Side-chain swaps in a nanobody designed against a Chromobacterium cupin

Target, a ChrR-like cupin domain-containing protein from Chromobacterium: MDNTAPILTSSSDWHWSPTPYPGADFVWLRRNPDGGGSALLKLAKGAKLPLHQHPGTEQVFVTAGKLKVGEHVLNKGDHLFIDAHVPHTVEALQATVYLTLSETDGVELLEPGQTG

Starting binder, a 125-residue nanobody: QVQLVESGGGVVQTGDSLMLSCTVSGHTDNIDAVGWFRQTPRKQREFVAAIKLITGTTIYGNSVKGRFTVSRDNAKNMVYLRMNSLKPEDTAVYFCAVIAFLPSGTEKPEFYIYWGQGTQVTVSS

Here is the predicted structure of the unmutated complex.
Amino acid sequence: MDNTAPILTSSSDWHWSPTPYPGADFVWLRRNPDGGGSALLKLAKGAKLPLHQHPGTEQVFVTAGKLKVGEHVLNKGDHLFIDAHVPHTVEALQATVYLTLSETDGVELLEPGQTG
Amino acid sequence: QVQLVESGGGVVQTGDSLMLSCTVSGHTDNIDAVGWFRQTPRKQREFVAAIKLITGTTIYGNSVKGRFTVSRDNAKNMVYLRMNSLKPEDTAVYFCAVIAFLPSGTEKPEFYIYWGQGTQVTVSS
Repeated sequence: MDNTAPILTSSSDWHWSPTPYPGADFVWLRRNPDGGGSALLKLAKGAKLPLHQHPGTEQVFVTAGKLKVGEHVLNKGDHLFIDAHVPHTVEALQATVYLTLSETDGVELLEPGQTG
Repeated sequence: QVQLVESGGGVVQTGDSLMLSCTVSGHTDNIDAVGWFRQTPRKQREFVAAIKLITGTTIYGNSVKGRFTVSRDNAKNMVYLRMNSLKPEDTAVYFCAVIAFLPSGTEKPEFYIYWGQGTQVTVSS
């Protein structure tokens, strides 16, 4: 198939998969051949992702709900850019869906209070 | 939902080779990587090897590096673990598992969301 053609992913075709973290599910919208891509995360109220960082950049866009990323509280329509190697946590303050755009594959989990 | 079935386990002698297979079925679109773990009684699961399905990137545990090779056949939804130069210390139940969301934590079993039933490998002296 010609890789210059657009690729449509309809929401009716999403197959949500669980993450290791309770209350957090995801679906890949695009997985880039060289790593990274775009995904949706669906977090139940109170669901958390532990302290971590990425070797590349990440963008977060909240499509529904209320999300705490590190010290930042994001409502629907808010966008957060996270540069490479910047530690952050994620917590859903309400049931939340957000888009994440990752520049590369990879995550490094950190212990609370750890500096790189 | 994803299901995994390991095969190829058995009893072999020190120095022998053995190849394990992992068949992955169900809704496989979200799978990023397949990993192999092993466990003996009274010990924590030990990371053996993993392969990222899109990129083909492989990662090995220190105790098996240079002796074991992980590979994939995406068309058949299969992942293989070739184990060379087997030692009695390699005796364990071997599990395949799939990682979902955070692929660079491939060495940690808590990131794997679906697991197979396991296949026994026994290496005699």

The site combined strand residues of the target, including Phe26, Trp28 and Arg31, with loops around Pro18 to Tyr21 and Asp105 to Leu109. The binder's CDR1 lay against target His15, Ser17 and Arg31, its CDR2 reached Arg31 and Asp105, and its CDR3 covered a largely nonpolar surface around Pro20, Phe26 and Val107. Numbering runs sequentially along each chain, without an antibody scheme. All structures and binding effects described here were computed, and none was measured. Each mutant was compared with the baseline, the best design up to that point.

The first mutant changed CDR3 Phe101 to Trp, Pro103 to Leu and Ser104 to Thr. Phe101 had rested on target Thr19, Phe26 and Leu41, Pro103 had no steady partner, and Ser104 had hydrogen-bonded to the target's Val107 backbone. The combination was predicted to strengthen binding and became the baseline. Trp101 added target Pro20 and Leu49, Leu103 grazed Val107, and Thr104 lost the hydrogen bond. The larger ring plausibly filled the nonpolar surface better, although its effect was not isolated.

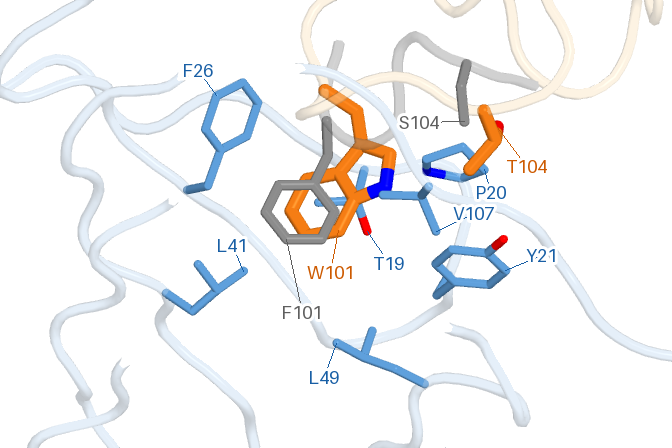
Phe101 to Trp and Ser104 to Thr near target Pro20, Phe26, Leu49 and Val107, with old side chains gray, new ones orange and target residues blue. Here and below, any dashes link polar atoms that lie close in one sampled model; the text counts only contacts that most of the models share.

Mutant 2 swapped Thr28 to Gln and Asp29 to Glu in CDR1, and Lys52 to Asn in CDR2. Thr28 had no regular contact, Asp29 made a backbone hydrogen bond to target Arg31, and Lys52 formed a salt bridge with target Asp105. It was inferior by the score. Glu29 lost its bond and neutral Asn52 offered only a hydrogen bond, so weaker polar anchoring was a likely cause.

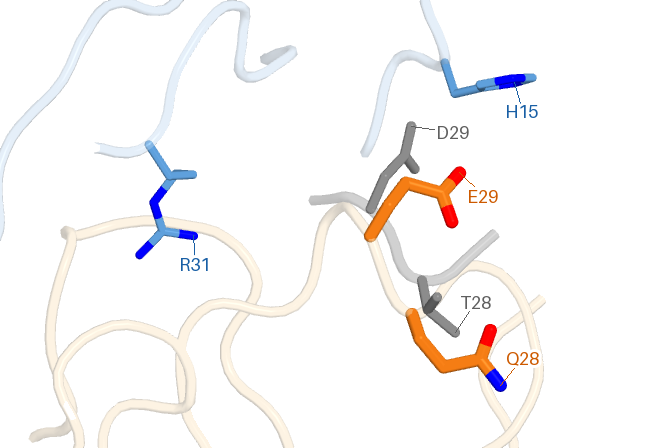
Asp29 to Glu and Thr28 to Gln, with target His15 and Arg31.

In mutant 3, Leu102 to Thr accompanied Ile113 to Val. The baseline's leucine lay on target Trp28, and its isoleucine on Pro18, Thr19 and Pro20. The pair was expected to reduce affinity. Thr102 only brushed target Val107, Val113 kept just Pro20, and binder Asp32 lost its contacts with Trp28, suggesting that packing had been surrendered without compensation.

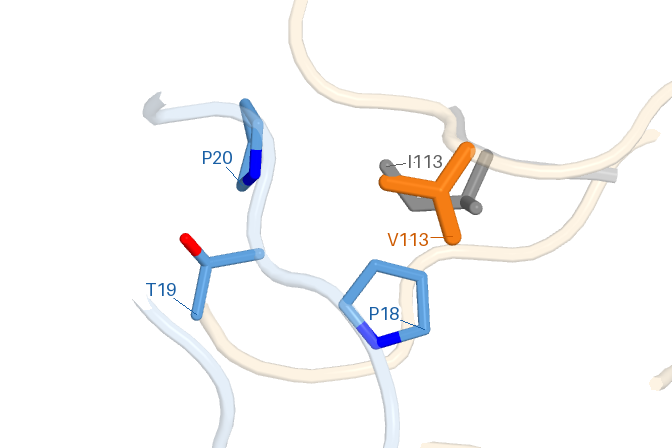
Ile113 to Val beside target Pro18, Thr19 and Pro20.

Mutant 4 combined Thr55 to Gly, at a CDR2 position skimming target Pro33 to Gly35 and Asp105, with Leu102 to Ser, at the contact with target Trp28. These swaps were predicted to be harmful. Gly55 made no lasting contact, and Ser102 scarcely reached target Val107. Serine, like threonine, apparently gave too little in return for leucine's packing.

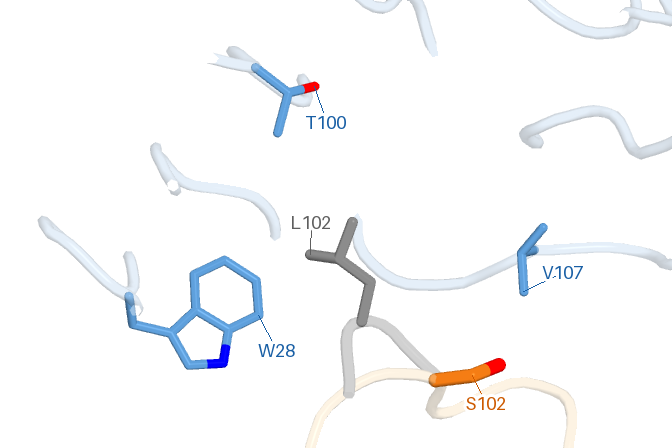
Leu102 to Ser, with target Trp28, Thr100 and Val107.

Mutant 5 carried Thr28 to Trp, Ile54 to Val and Leu102 to Ser. Thr28 had been free of the target, Ile54 lay against its Arg31 and Pro33, and Leu102 against its Trp28. Binding was predicted to weaken. The new tryptophan merely grazed target Arg31 and Val54 kept both partners, which left the repeated loss of leucine's packing as the likeliest explanation.

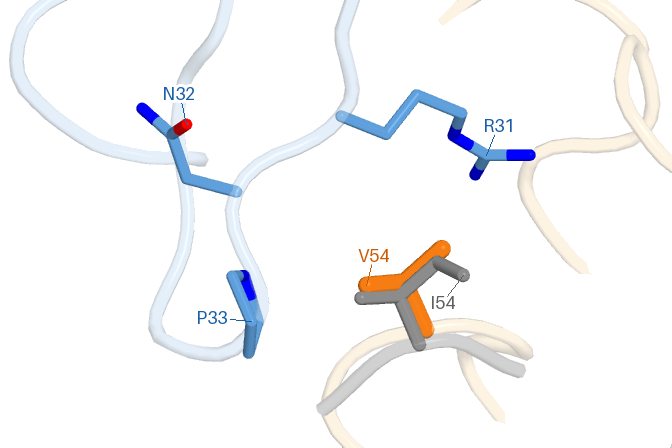
Ile54 to Val next to target Arg31, Asn32 and Pro33.

The sixth mutant changed Asp32 to Val and Ala100 to Asn. Asp32 had a hydrogen bond to target Trp28 and a salt bridge with Arg31, while Ala100 sat on target Phe26. By the score, the mutant was inferior. Asn100 gained a bond to the target's Pro18 backbone, but Val32 could only pack on Trp28, and binder Lys52 lost its salt bridge. The lost charge pairs probably outweighed the gain.

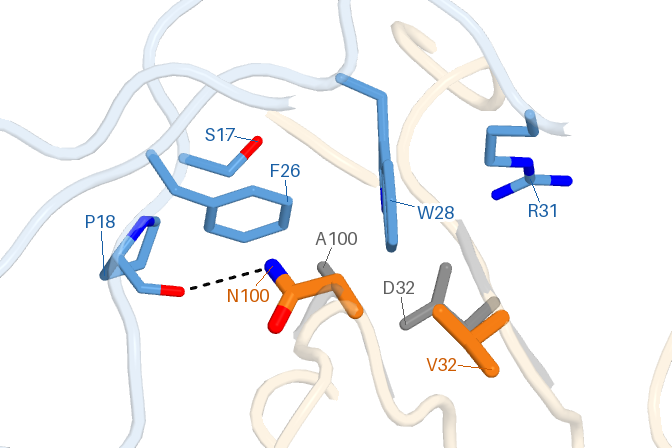
Ala100 to Asn and Asp32 to Val, with target Pro18, Phe26, Trp28 and Arg31.

Mutant 7 swapped Asp29 to Asn and Leu103 to Ser, at positions that respectively bonded to target Arg31 through the backbone and lightly touched target Val107. Affinity was expected to fall. Both contacts survived, so the cause may have been indirect, since binder Asp32 parted from target Trp28 and the bridge from Lys52 to target Asp105 disappeared.

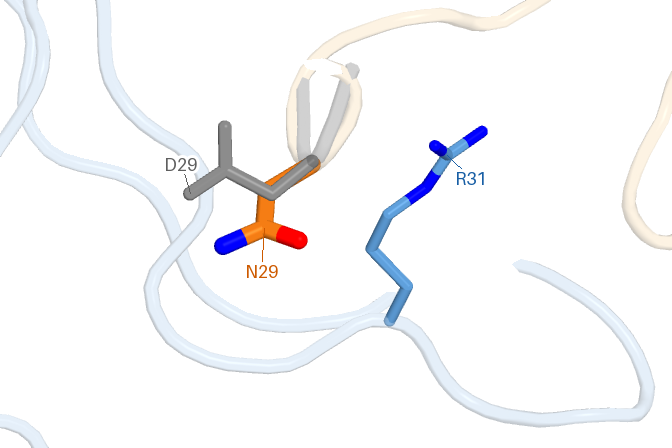
Asp29 to Asn beside target Arg31.

In mutant 8, Thr104 to Val was paired with Phe111 to Glu. The threonine had packed on target Val107, and the phenylalanine on Pro20 and Leu109. The prediction was for weaker binding. Val104 drew back, while Glu111 kept Leu109 and hydrogen-bonded to target Tyr21 but left Pro20. A carboxylate is costly to strip of water and probably suited this nonpolar patch poorly.

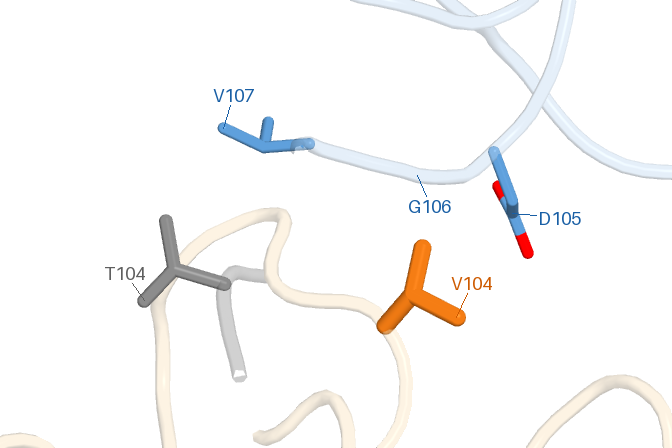
Thr104 to Val near target Asp105, Gly106 and Val107, with the old binder laid onto the new pose.

Mutant 9 introduced Ile54 to Arg, Leu103 to Phe and Thr106 to Val. Ile54 had rested on target Arg31 and Pro33, Leu103 had brushed Val107, and Thr106 lacked a stable contact. The set was predicted to be harmful. Phe103 reached target Pro20 and Val106 stayed unengaged. Arg54 bonded to the target's Asn32 backbone but lay near Arg31 without a salt bridge, perhaps leaving repulsion uncompensated.

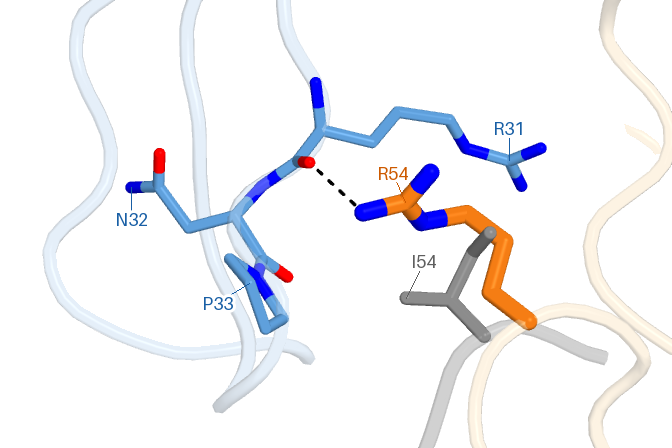
Ile54 to Arg, with target Arg31, Asn32 and Pro33.

Mutant 10 joined Ile54 to Arg, again at target Arg31 and Pro33, with Phe111 to Pro, at target Pro20 and Leu109. It proved inferior by the score. Arg54 now bridged to target Asp105 and bonded to the Asn32 and Pro33 backbone, but Pro111 abandoned Leu109 and hardly met Pro20. That loss, with fewer CDR1 bonds to target Trp28, may have masked any benefit from arginine.

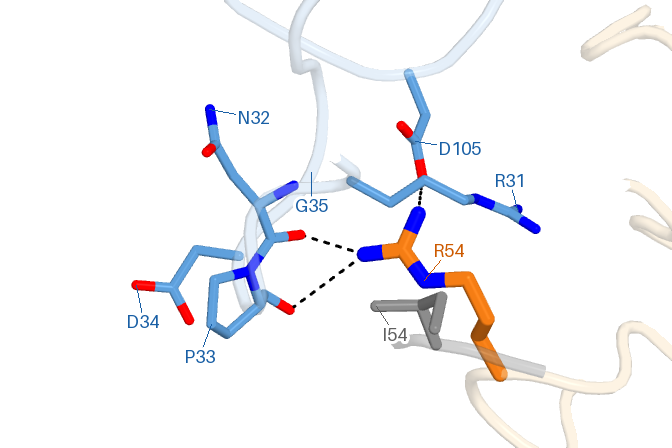
Ile54 to Arg among target Arg31, Asn32, Pro33 and Asp105.

Mutant 11 made the swaps Asp29 to Glu, Asn30 to Val and Leu103 to Met. Asp29 had bonded to target Arg31 and Leu103 had skimmed Val107, while Asn30 hydrogen-bonded to target Ser17 and the backbone of His15 and Trp28. Reduced affinity was expected. All three new residues made only glancing contact. Valine has no polar side-chain atoms, so losing asparagine's network was a natural explanation.

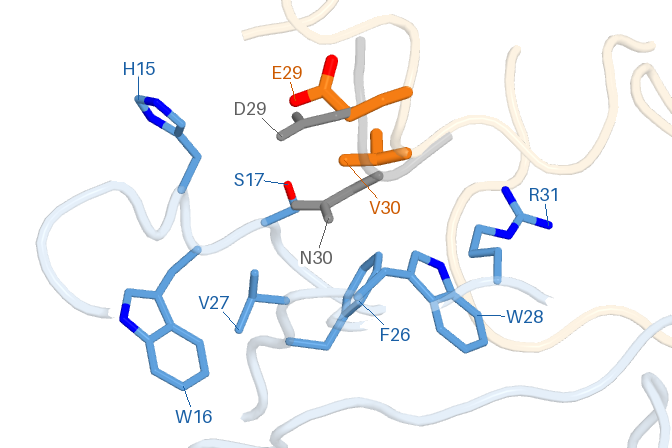
Asn30 to Val and Asp29 to Glu, with target His15, Ser17, Trp28 and Arg31.

Mutant 12 changed Ile54 to Ala, at the contact with target Arg31 and Pro33, and Glu110 to Val, which had only a faint contact with target Pro20. Binding was predicted to weaken greatly. The complex could not be modelled with confidence, so no new contacts were available to explain the result.

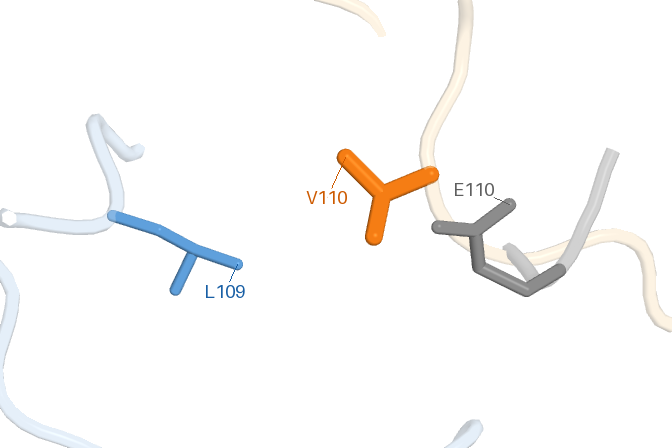
Glu110 to Val near target Leu109, with the mutant laid onto the earlier design's pose.

Mutant 13 comprised Ala100 to Tyr, Trp101 to Val and Thr104 to Trp. Ala100 had touched target Phe26 and Thr104 had touched Val107, while Trp101 spanned Thr19, Pro20, Phe26, Leu41 and Leu49. The swaps were predicted to be harmful. Tyr100 added target Ser17 and Pro18, and Trp104 added Pro20 and Tyr21, but Val101 reached neither leucine. Bulk nearby seemingly could not replace the ring at 101.

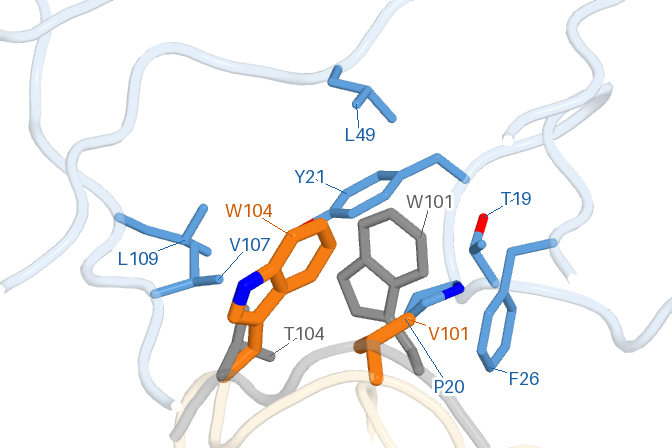
Thr104 to Trp and Trp101 to Val, with target Pro20, Tyr21, Phe26, Leu49 and Val107.

In mutant 14, Leu102 to Asn came with Gly105 to Gln. The leucine had packed on target Trp28, and the glycine had no persistent partner. This pair was expected to enhance affinity and was adopted as the baseline. Asn102 lay on target Gly106 and made a backbone-to-backbone hydrogen bond with Val107, while Gln105 bonded to the target's Leu109 backbone. Unlike the serine and threonine mutants, this one apparently repaid the lost packing by fastening CDR3 along the target loop.

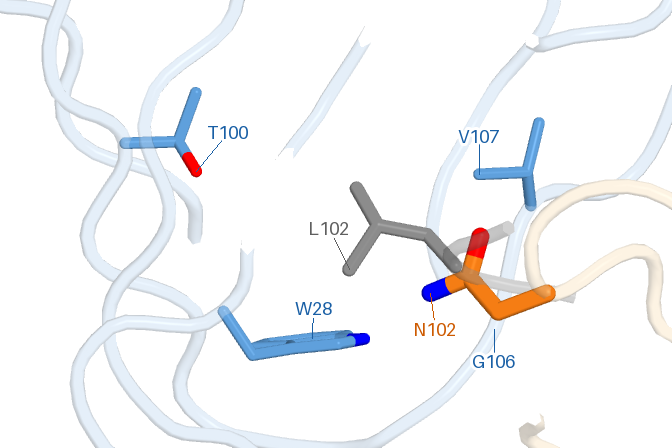
Leu102 to Asn, with target Trp28, Gly106 and Val107.

Mutant 15 combined Ile54 to Arg, Phe111 to Leu and Ile113 to Val. In the new baseline, Ile54 rested on target Arg31 and Pro33, Phe111 touched only Leu109, and Ile113 had no consistent contact. The mutant was far superior by the score and replaced the baseline. Arg54 bridged to target Asp105 and bonded to the Asn32 backbone, Leu111 kept Leu109, and Val113 settled on Pro18 and Pro20. Binder Asn102 also gained a bond to the target's Gly106 backbone. Since Arg54 and Val113 had both appeared in inferior mutants, their value probably depended on the surrounding residues.

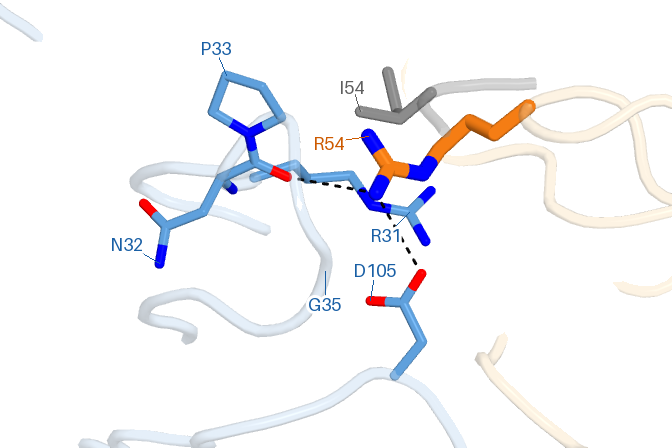
Ile54 to Arg, with target Arg31, Asn32 and Asp105.

Mutant 16 swapped Ala100 to Gln, Asn102 to Arg and Leu111 to His. Ala100 had sat on target Phe26, Asn102 had bonded to the Gly106 and Val107 backbone, and Leu111 had covered Leu109. A large reduction in affinity was expected. Gln100 bonded to the target's Pro18 backbone and His111 retained Leu109. Arg102 reached target His54, Thr100 and Ser102 and bridged to Glu58, but the loop bonds vanished and binder Trp101 lost Tyr21, Leu49 and Val107. The longer side chains may have unseated CDR3.

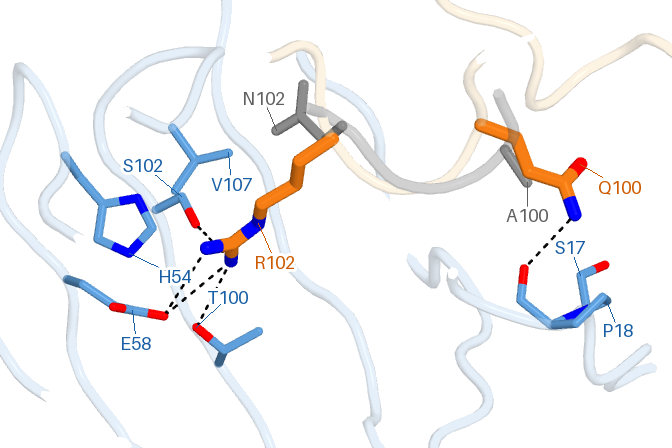
Asn102 to Arg and Ala100 to Gln, with target Pro18, His54, Glu58 and Val107.

Mutant 17 carried Asp29 to Leu, Glu110 to Asp and Val113 to Ile. Asp29 had grazed target His15, Glu110 had grazed Pro20, and Val113 had packed on Pro18 and Pro20. It was predicted to be very harmful. Leu29 lost its faint contact and the other two kept their partners, so the contacts did not account for so large an effect.

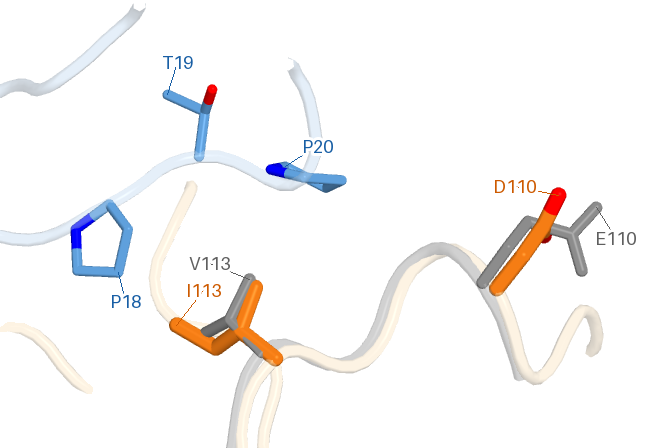
Val113 to Ile and Glu110 to Asp, with target Pro18, Thr19 and Pro20.

The best design overall was mutant 15, which had a confidently modelled interface and was far superior to the start by the score. It carried Arg54, Trp101, Asn102, Leu103, Thr104, Gln105, Leu111 and Val113.

Its sequence was: QVQLVESGGGVVQTGDSLMLSCTVSGHTDNIDAVGWFRQTPRKQREFVAAIKLRTGTTIYGNSVKGRFTVSRDNAKNMVYLRMNSLKPEDTAVYFCAVIAWNLTQTEKPELYVYWGQGTQVTVSS

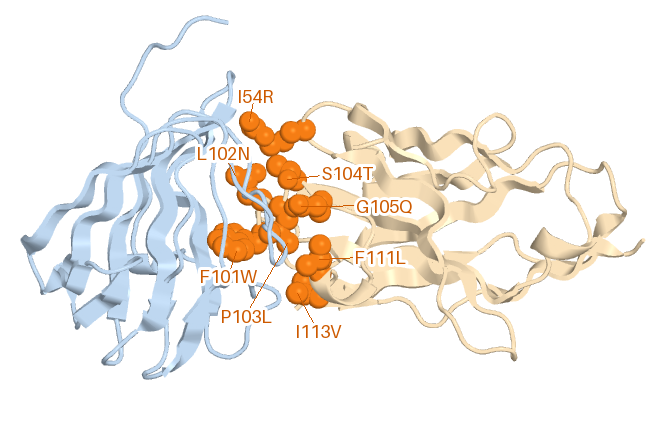
The whole final complex, with the target pale blue, the binder pale orange and side chains that differ from the start as orange spheres.

The predictions favored a binder whose CDR3 combined nonpolar packing with backbone hydrogen bonds, although no swap was tested alone. They preferred a large aromatic at 101 over target Phe26 and Leu49, a small residue at 100, and moderate aliphatic side chains at 111 and 113 against target Leu109, Pro18 and Pro20. Asn102, Thr104 and Gln105 bonded to the target backbone from Gly106 to Leu109, with Leu103 packing alongside. Outside CDR3, the predictions favored Asn30 for its hydrogen bonds, Asp32 opposite target Arg31, and Arg54 where it could reach target Asp105 while position 111 stayed packed. They argued against shrinking Trp101, enlarging Ala100, placing serine, threonine or arginine at 102, or putting a polar residue or proline at 111. Every mutant that replaced Asp29 or Glu110 was also inferior by the score, so even these lightly engaged acidic residues appeared worth keeping.